Engineer: The target is a bacterial addiction module toxin of the RelE/StbE family.

Target sequence: MRRIKVRKSFEKDLKRIKKSGKFDLDKLYKVISKLANGDSLDEKYKDHKLKGNYEGYRECHISPDWLLIYEINDNELVLILNRTGSHSDLF

Starting binder: SPKVKFLRHLAAGPNLPVEEIVDRYIRPFETEEDEDNLEAFRFFLRFYVEKRPDLADHPVVKKLLQ

Predicted complex (target, then binder):
């Protein structure tokens, strides 16, 4: 069971996504709840570690062109929500 | 845990009366001691209140968002 920390960048991203009206936020909440509980994510979420400049971050797909960038620190039992949005928005 | 239950309710929870939502999913955060957890809860609660405006005037909700 993990504490949740929300980065300011995630707050901005989510407000932008909500304003667009194109995304079902319920899908995001479902994935966040699984990560906070320590559940494995199903294969469809394509959860994986990032490399290079993004070492230490993980990425999963809320839906095909909707990404969640996050960190897990198991020593502190914290889930850190970093970024969310389309691939072109984040990279 | 209270945060996981809250997020699951946000994601797929049934349409419940205000007092039932407050008692099951919101009131537990009145005793939340972790500041990061409380801030994350407040962030998501604001989004939920936009979806359920009838929560905005409940005393527990007002206290937690202030």
């Amino acid at each position: 069971m993990r504490r949740i920390k929300v980065r300011k960048s995630f707050e901005k991203d989510l407000k932008r996504i909500k304003k667009s009206g194109k995304f079902d936020l319920d899908k995001l909440y479902k994935v966040i709840s699984k990560l906070a509980n320590g559940d494995s994510l199903d294969e469809k979420y394509k959860d994986h570690k990032l490399k290079g400049n993004y070492e230490g971050y993980r990425e999963c797909h809320i839906s095909p062109d909707w990404l969640l960038i996050y960190e897990i620190n198991d020593n502190e039992l914290v889930l850190i929500l970093n970024r969310t949005g389309s691939h072109s928005d984040l990279f | 845990s209270p945060k996981v239950k809250f997020l699951r309710h946000l994601a797929a929870g049934p349409n419940l009366p205000v007092e039932e939502i407050v008692d099951r999913y919101i009131r537990p955060f009145e005793t939340e001691e972790d500041e990061d957890n409380l801030e994350a809860f407040r962030f998501f609660l604001r989004f939920y209140v936009e979806k359920r405006p009838d929560l905005a005037d409940h005393p527990v909700v007002k206290k937690l968002l202030q």

Analyst: All structures and outcomes here are computed predictions, and real binding may differ.

Engineer: I'm tempted to drop the binder mutant F44I+E50D. Would I miss a better binder?

Analyst: No, drop it; predicted binding declines sharply. Binder F44, in helix 3, lies against target Y29, I32 and L81, while binder E50 forms a salt bridge with target K18. Both replacements are shorter and may fail to reach those partners, but the mutant has no reliable pose to check.

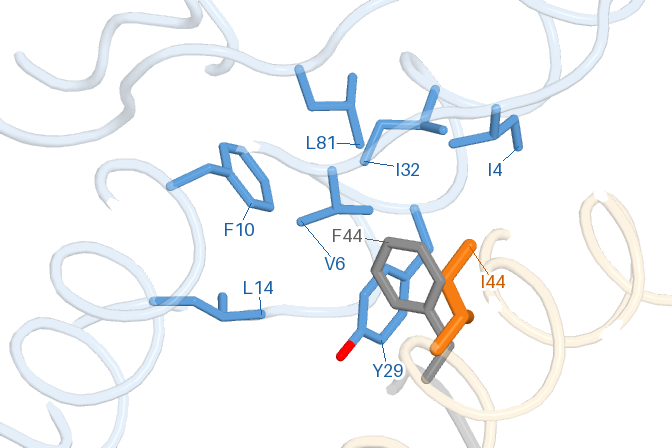
F44I is shown near target Y29, I32 and L81, with the old side chain gray, the new one orange and target residues blue. Here and below, any dashes link polar atoms that lie close in one sampled model; the text counts only contacts that most of the models share.

Engineer: Is F44W+F47V a weaker or stronger partner for the target?

Analyst: Much weaker in the prediction, with no dependable placement. Binder F47 covers target L14, K15, K18 and L25. Valine may leave that patch bare, or tryptophan may crowd the site of binder F44.

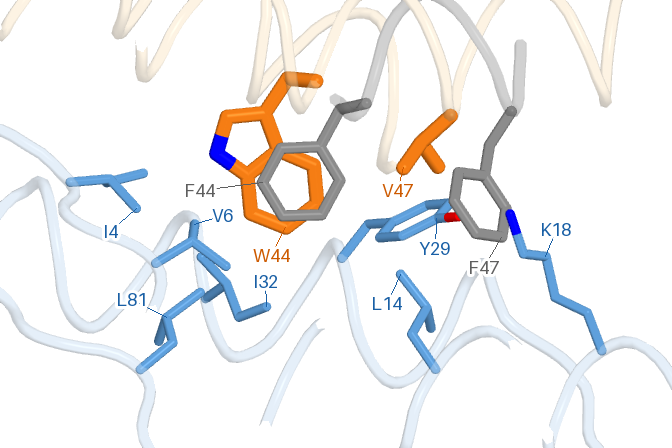
F44W+F47V is shown with target L14, K18, Y29 and I32.

Engineer: Does R8P+F44L favour binding or disfavour it?

Analyst: It strongly disfavours predicted binding and leaves the pose uncertain. Binder R8 pairs with target D39; proline removes that charge and could distort helix 1. Leucine also takes away the aromatic ring at binder position 44, so either substitution could be responsible.

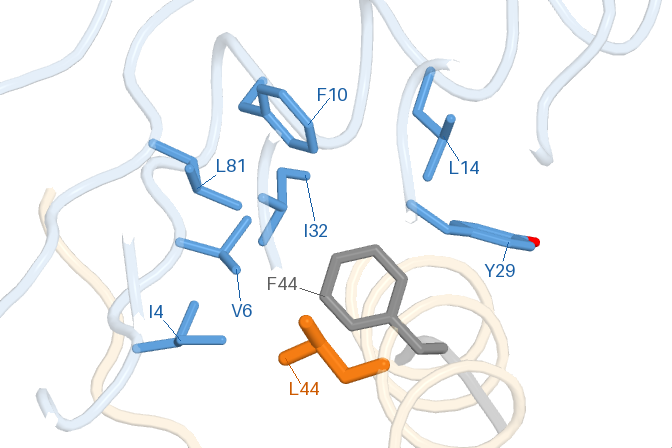
F44L is shown with target Y29, I32 and L81.

Engineer: Tell me if L10M+D34N compromises binding.

Analyst: It doesn't; predicted binding strengthens, and both substitutions carry forward. Binder M10 rests on target Y29 as leucine did. In a binder loop, N34 gives up aspartate's salt bridge to target R3 and only grazes it, while binder K3 stops packing against target R2. These contacts don't explain the gain.

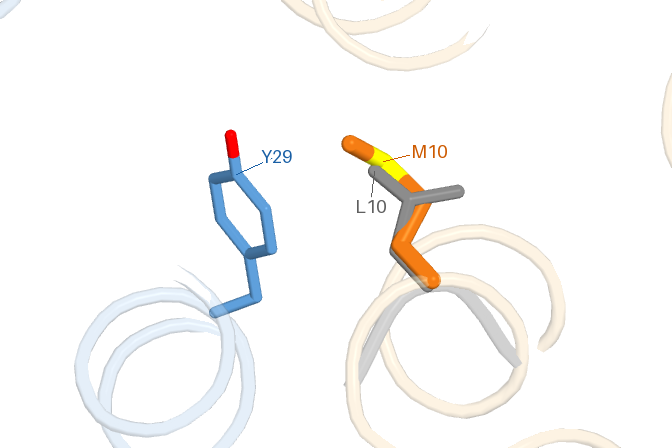
L10M is shown beside target Y29.

Engineer: Would dropping D36Y+F43A mean missing a better binder?

Analyst: No, predicted binding falls far below the best design so far, with no trustworthy pose. Binder D36 pairs with target R3 and touches target K5, while binder F43 sits among target V6, F10, E11 and L14. Losing that ring probably costs considerable packing, though the lost charge may matter too.

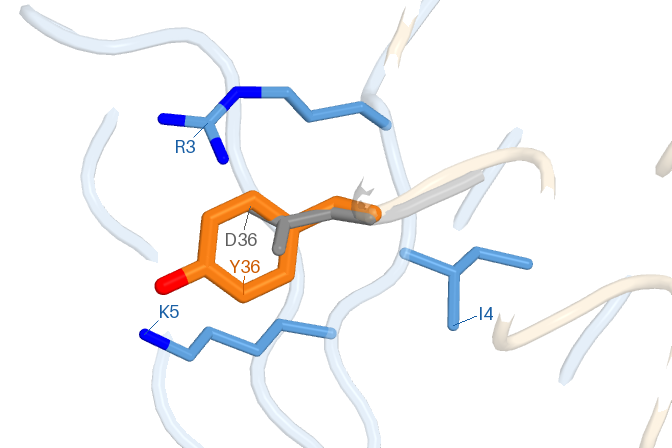
D36Y is overlaid on the earlier design's pose, beside target R3, I4 and K5.

Engineer: Is F44Y alone a weaker or stronger partner?

Analyst: Far weaker, the prediction suggests, and its placement is unresolved. Tyrosine adds only a hydroxyl to the ring that meets target Y29, I32 and L81. I infer that this largely nonpolar site lacks either the room or a hydrogen-bond partner for it.

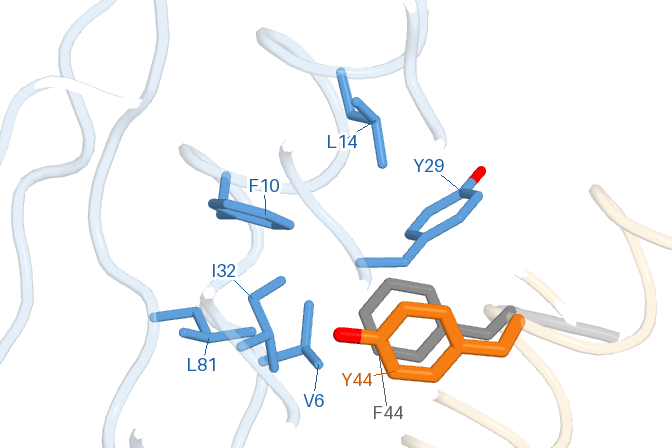
F44Y is overlaid on the earlier design's pose, near target Y29, I32 and L81.

Engineer: Does V4T favour binding or disfavour it?

Analyst: It heavily disfavours modelled binding. Binder V4, in helix 1, nestles against target M1, A36 and N37. Threonine has nearly the same shape but swaps a methyl for a hydroxyl, which may be costly to bury. No reliable pose emerges to confirm that.

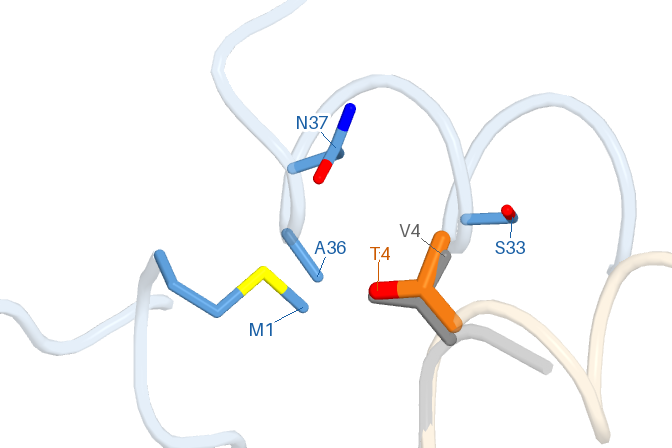
V4T is shown with target M1, A36 and N37.

Engineer: Tell me if A40Y compromises binding.

Analyst: Yes, predicted binding is severely compromised, and the binder can't be placed with confidence. Binder A40 puts just a methyl against target I4. A bulky ring there could prop helix 3 away from the target strand.

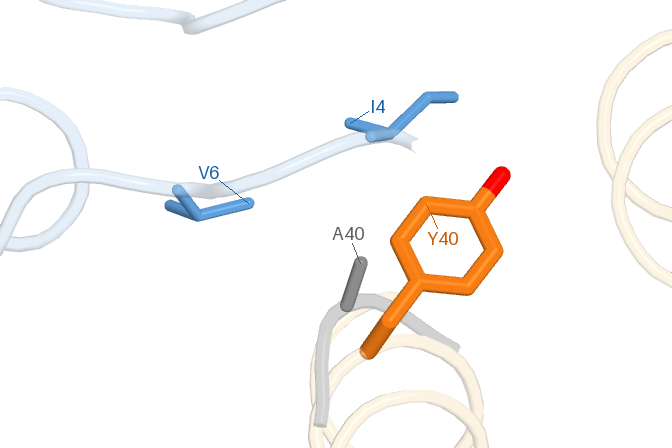
A40Y is shown with target I4 and V6.

Engineer: If I leave N37Y off the panel, do I miss a better binder?

Analyst: No, expected binding drops steeply. Binder N37 hydrogen-bonds to the backbone of target I4. Tyrosine touches target R3, I4 and K5 but loses that bond, and binder K3 loses its bond to the target R2 backbone. The salt bridge to target R3 also passes from binder D36 to E32. Broader contact seems a poor trade for backbone bonds.

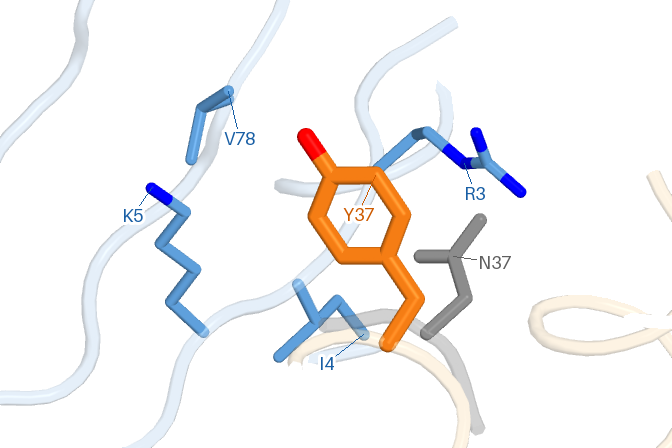
N37Y is shown with target R3, I4 and K5.

Engineer: Is F44R+F47L a weaker or stronger partner?

Analyst: Much weaker as modelled, with no settled pose. Arginine brings a charge to the nonpolar site around target I32 and L81, while leucine trims the side chain facing target L14 and K18. Given F44Y, I suspect the arginine, but this pair can't separate them.

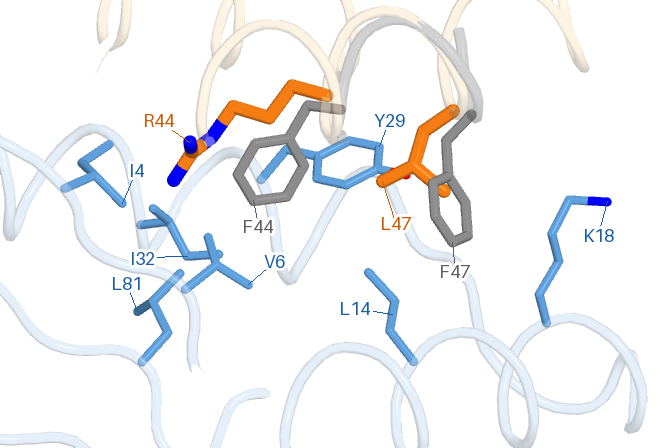
F44R+F47L is overlaid on the earlier design's pose, near target L14, K18, I32 and L81.

Engineer: Does A11E+N37D favour binding or disfavour it?

Analyst: Disfavours it, by prediction. Binder D37 keeps asparagine's contact with target R3 and bond to target I4. Binder E11 still meets target D26 and K30 but loses alanine's contact with target Y29, and binder F47 leaves target K15. Placing an acid beside target D26 may cause repulsion.

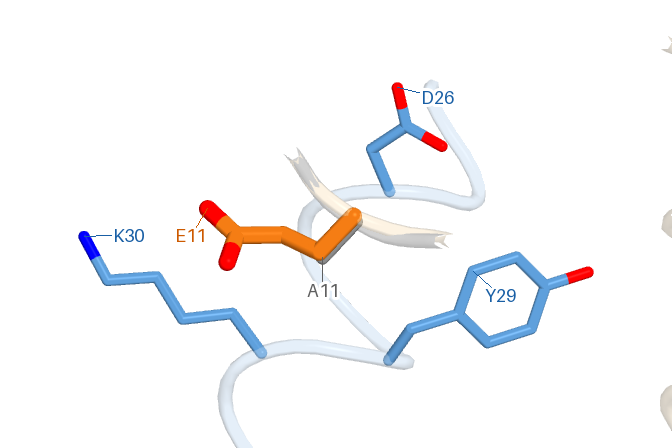
A11E is shown with target D26, Y29 and K30.

Engineer: Tell me if L7M+R8K compromises binding.

Analyst: Yes, computed binding suffers badly. Binder L7 leans on target S33, and binder R8 pairs with target D39. The substitutions preserve nonpolar character and positive charge respectively, so shape may matter, but without a credible pose the cause stays unclear.

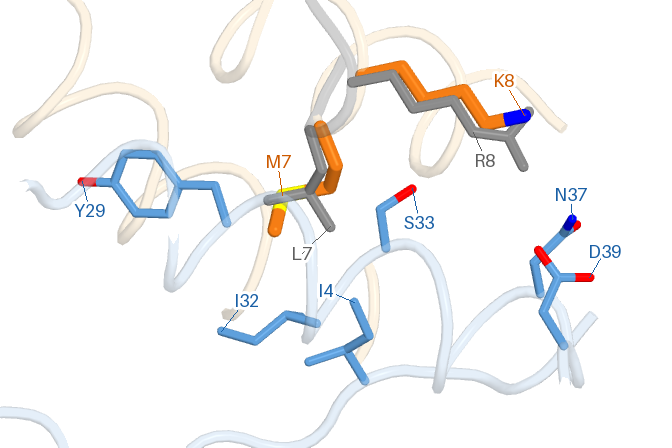
L7M+R8K is shown with target I32, S33, N37 and D39.

Engineer: I'm tempted to drop A11W+A40V. Would I lose a better binder?

Analyst: No, predicted binding is far poorer and the pose unreliable. Binder A11 sits against target D26, Y29 and K30, and binder A40 against target I4. Either alanine may mark a spot where the chains come too close for extra bulk.

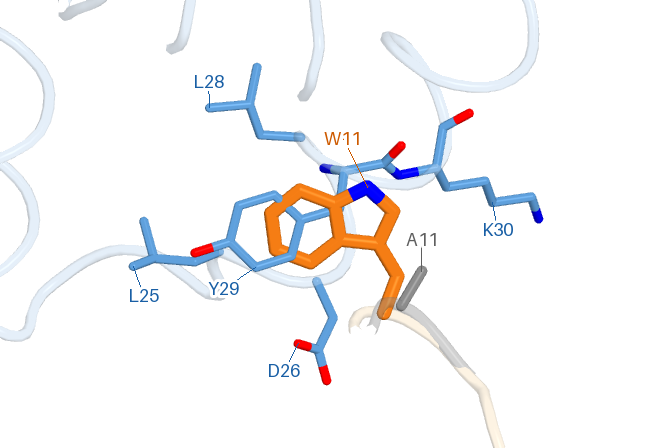
A11W is overlaid on the earlier design's pose, beside target D26, Y29 and K30.

Engineer: Is N37E+F47L a weaker or stronger partner?

Analyst: Much stronger in the prediction, making it the best design so far. Binder E37 keeps the target R3 contact and the bond to the target I4 backbone. Binder L47 retains target L14 and K18, exchanging K15 and L25 for Y29. Binder F44 shifts from target L81 to I4, and binder E50 stops packing against target K18. Glutamate's reach or leucine's fit could be helping. Since leucine is tolerated here, arginine looks the likelier problem in F44R+F47L.

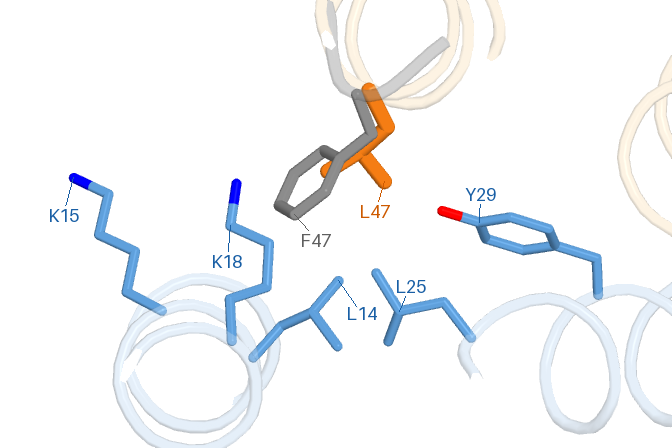
F47L is shown with target L14, K15, K18, L25 and Y29.

Engineer: Does R8M+D36P favour binding or disfavour it?

Analyst: It greatly disfavours predicted binding. Binder R8 only skims target S33, N37 and D39 in this design, and methionine just brushes S33. Binder P36 loses aspartate's salt bridge to target R3 and contact with target K5, scarcely reaching target I4. Those losses, or proline's effect on helix 3, seem likelier causes, though neither substitution is isolated.

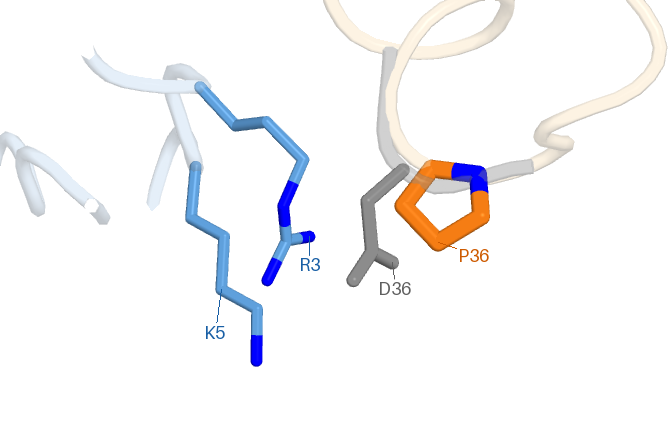
D36P is shown with target R3 and K5.

Engineer: Tell me if K3M compromises binding.

Analyst: It doesn't; modelled binding improves, so K3M carries forward. Methionine keeps lysine's contact with target I4 but gives up target R3 and the bond to the target R2 backbone. Binder L7 gains target I32, and binder N34 gains target R3. Meanwhile binder D36, F44 and L47 lose their links to target R3, I4 and L14, respectively. Removing a positive charge near the target's arginines may outweigh those losses.

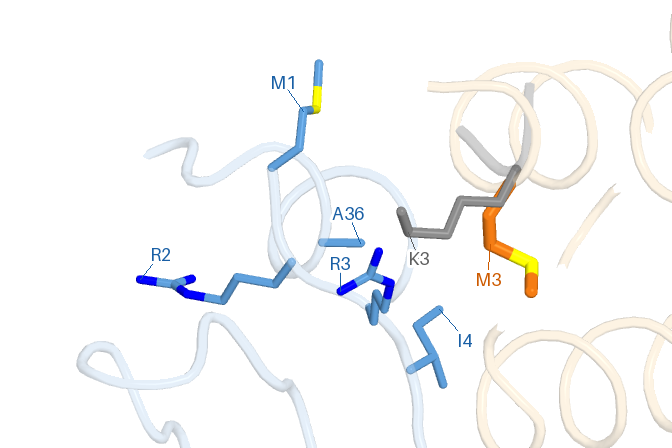
K3M is shown with target R2, R3 and I4.

Engineer: Would dropping E37Q mean missing a better binder?

Analyst: No, it is predicted to bind about the same, so binder E37 stays. Glutamine likewise touches target R3 and bonds to the target I4 backbone. That suggests the negative charge is dispensable when reach and hydrogen bonding are preserved.

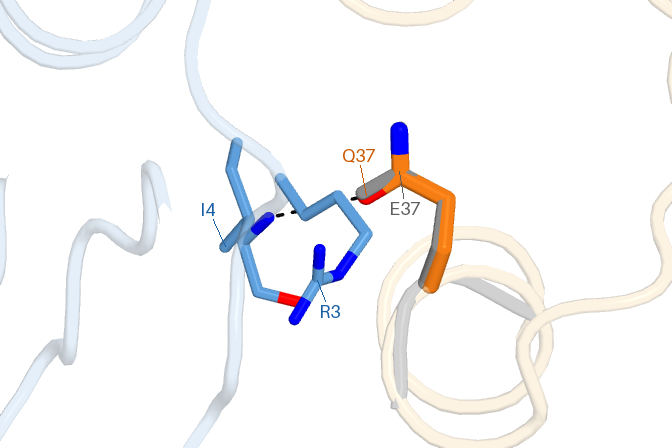
E37Q is shown with target R3 and I4.

Engineer: Is A11E+E37D a weaker or stronger partner?

Analyst: Weaker, according to the prediction. The shorter binder D37 gains a salt bridge to target R3 but loses the bond to the target I4 backbone. Binder E11 keeps target Y29 and K30 and adds the like-charged target D26. Elsewhere, binder F44 and L47 gain target V6 and L14, while binder L7, N34 and D36 lose target I32, R3 and K5, respectively. Either repulsion or the missing bond could explain the decline.

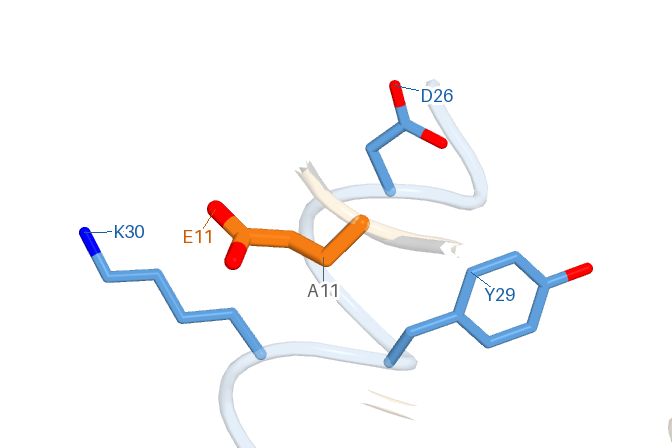
A11E is shown beside target D26, Y29 and K30.

Engineer: Which design is best overall?

Analyst: The one carrying K3M+L10M+D34N+N37E+F47L. Its predicted binding is far better than the starting design's, and its interface is modelled with confidence.

Its sequence: SPMVKFLRHMAAGPNLPVEEIVDRYIRPFETEENEDELEAFRFFLRLYVEKRPDLADHPVVKKLLQ

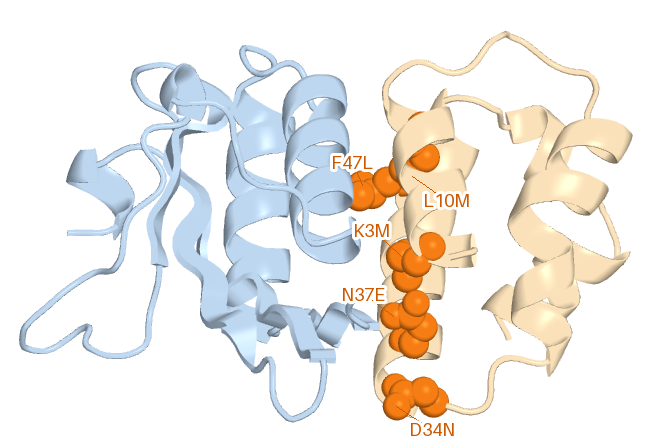
The final complex is shown with the target pale blue, the binder pale orange and side chains that differ from the start as orange spheres.

Engineer: What does this target want from a binder?

Analyst: The predictions favour a nonpolar face on helix 3: binder F43 against target V6, F10 and L14, binder F44 against target Y29 and I32, and binder L47 against target K18 and Y29. Every mutant replacing F44 fares far worse, even when the only change is a hydroxyl. In helix 1, they favour nonpolar binder M3 on target I4 and V4 on target A36 and N37, with binder L7 and M10 along the same target helix. Small alanines suit binder position 40 and probably 11.

Binder position 37 does best with glutamate or glutamine bonding to the target I4 backbone. Binder R8, E50 and K51 form salt bridges with target D39, K18 and D26, though their individual worth is untested. The predictions argue against a hydroxyl at binder position 4 or 44 and tyrosine at 37 or 40. From paired substitutions only, they also discourage proline at 8 or 36, alanine at 43, glutamate at 11 and aspartate at 37.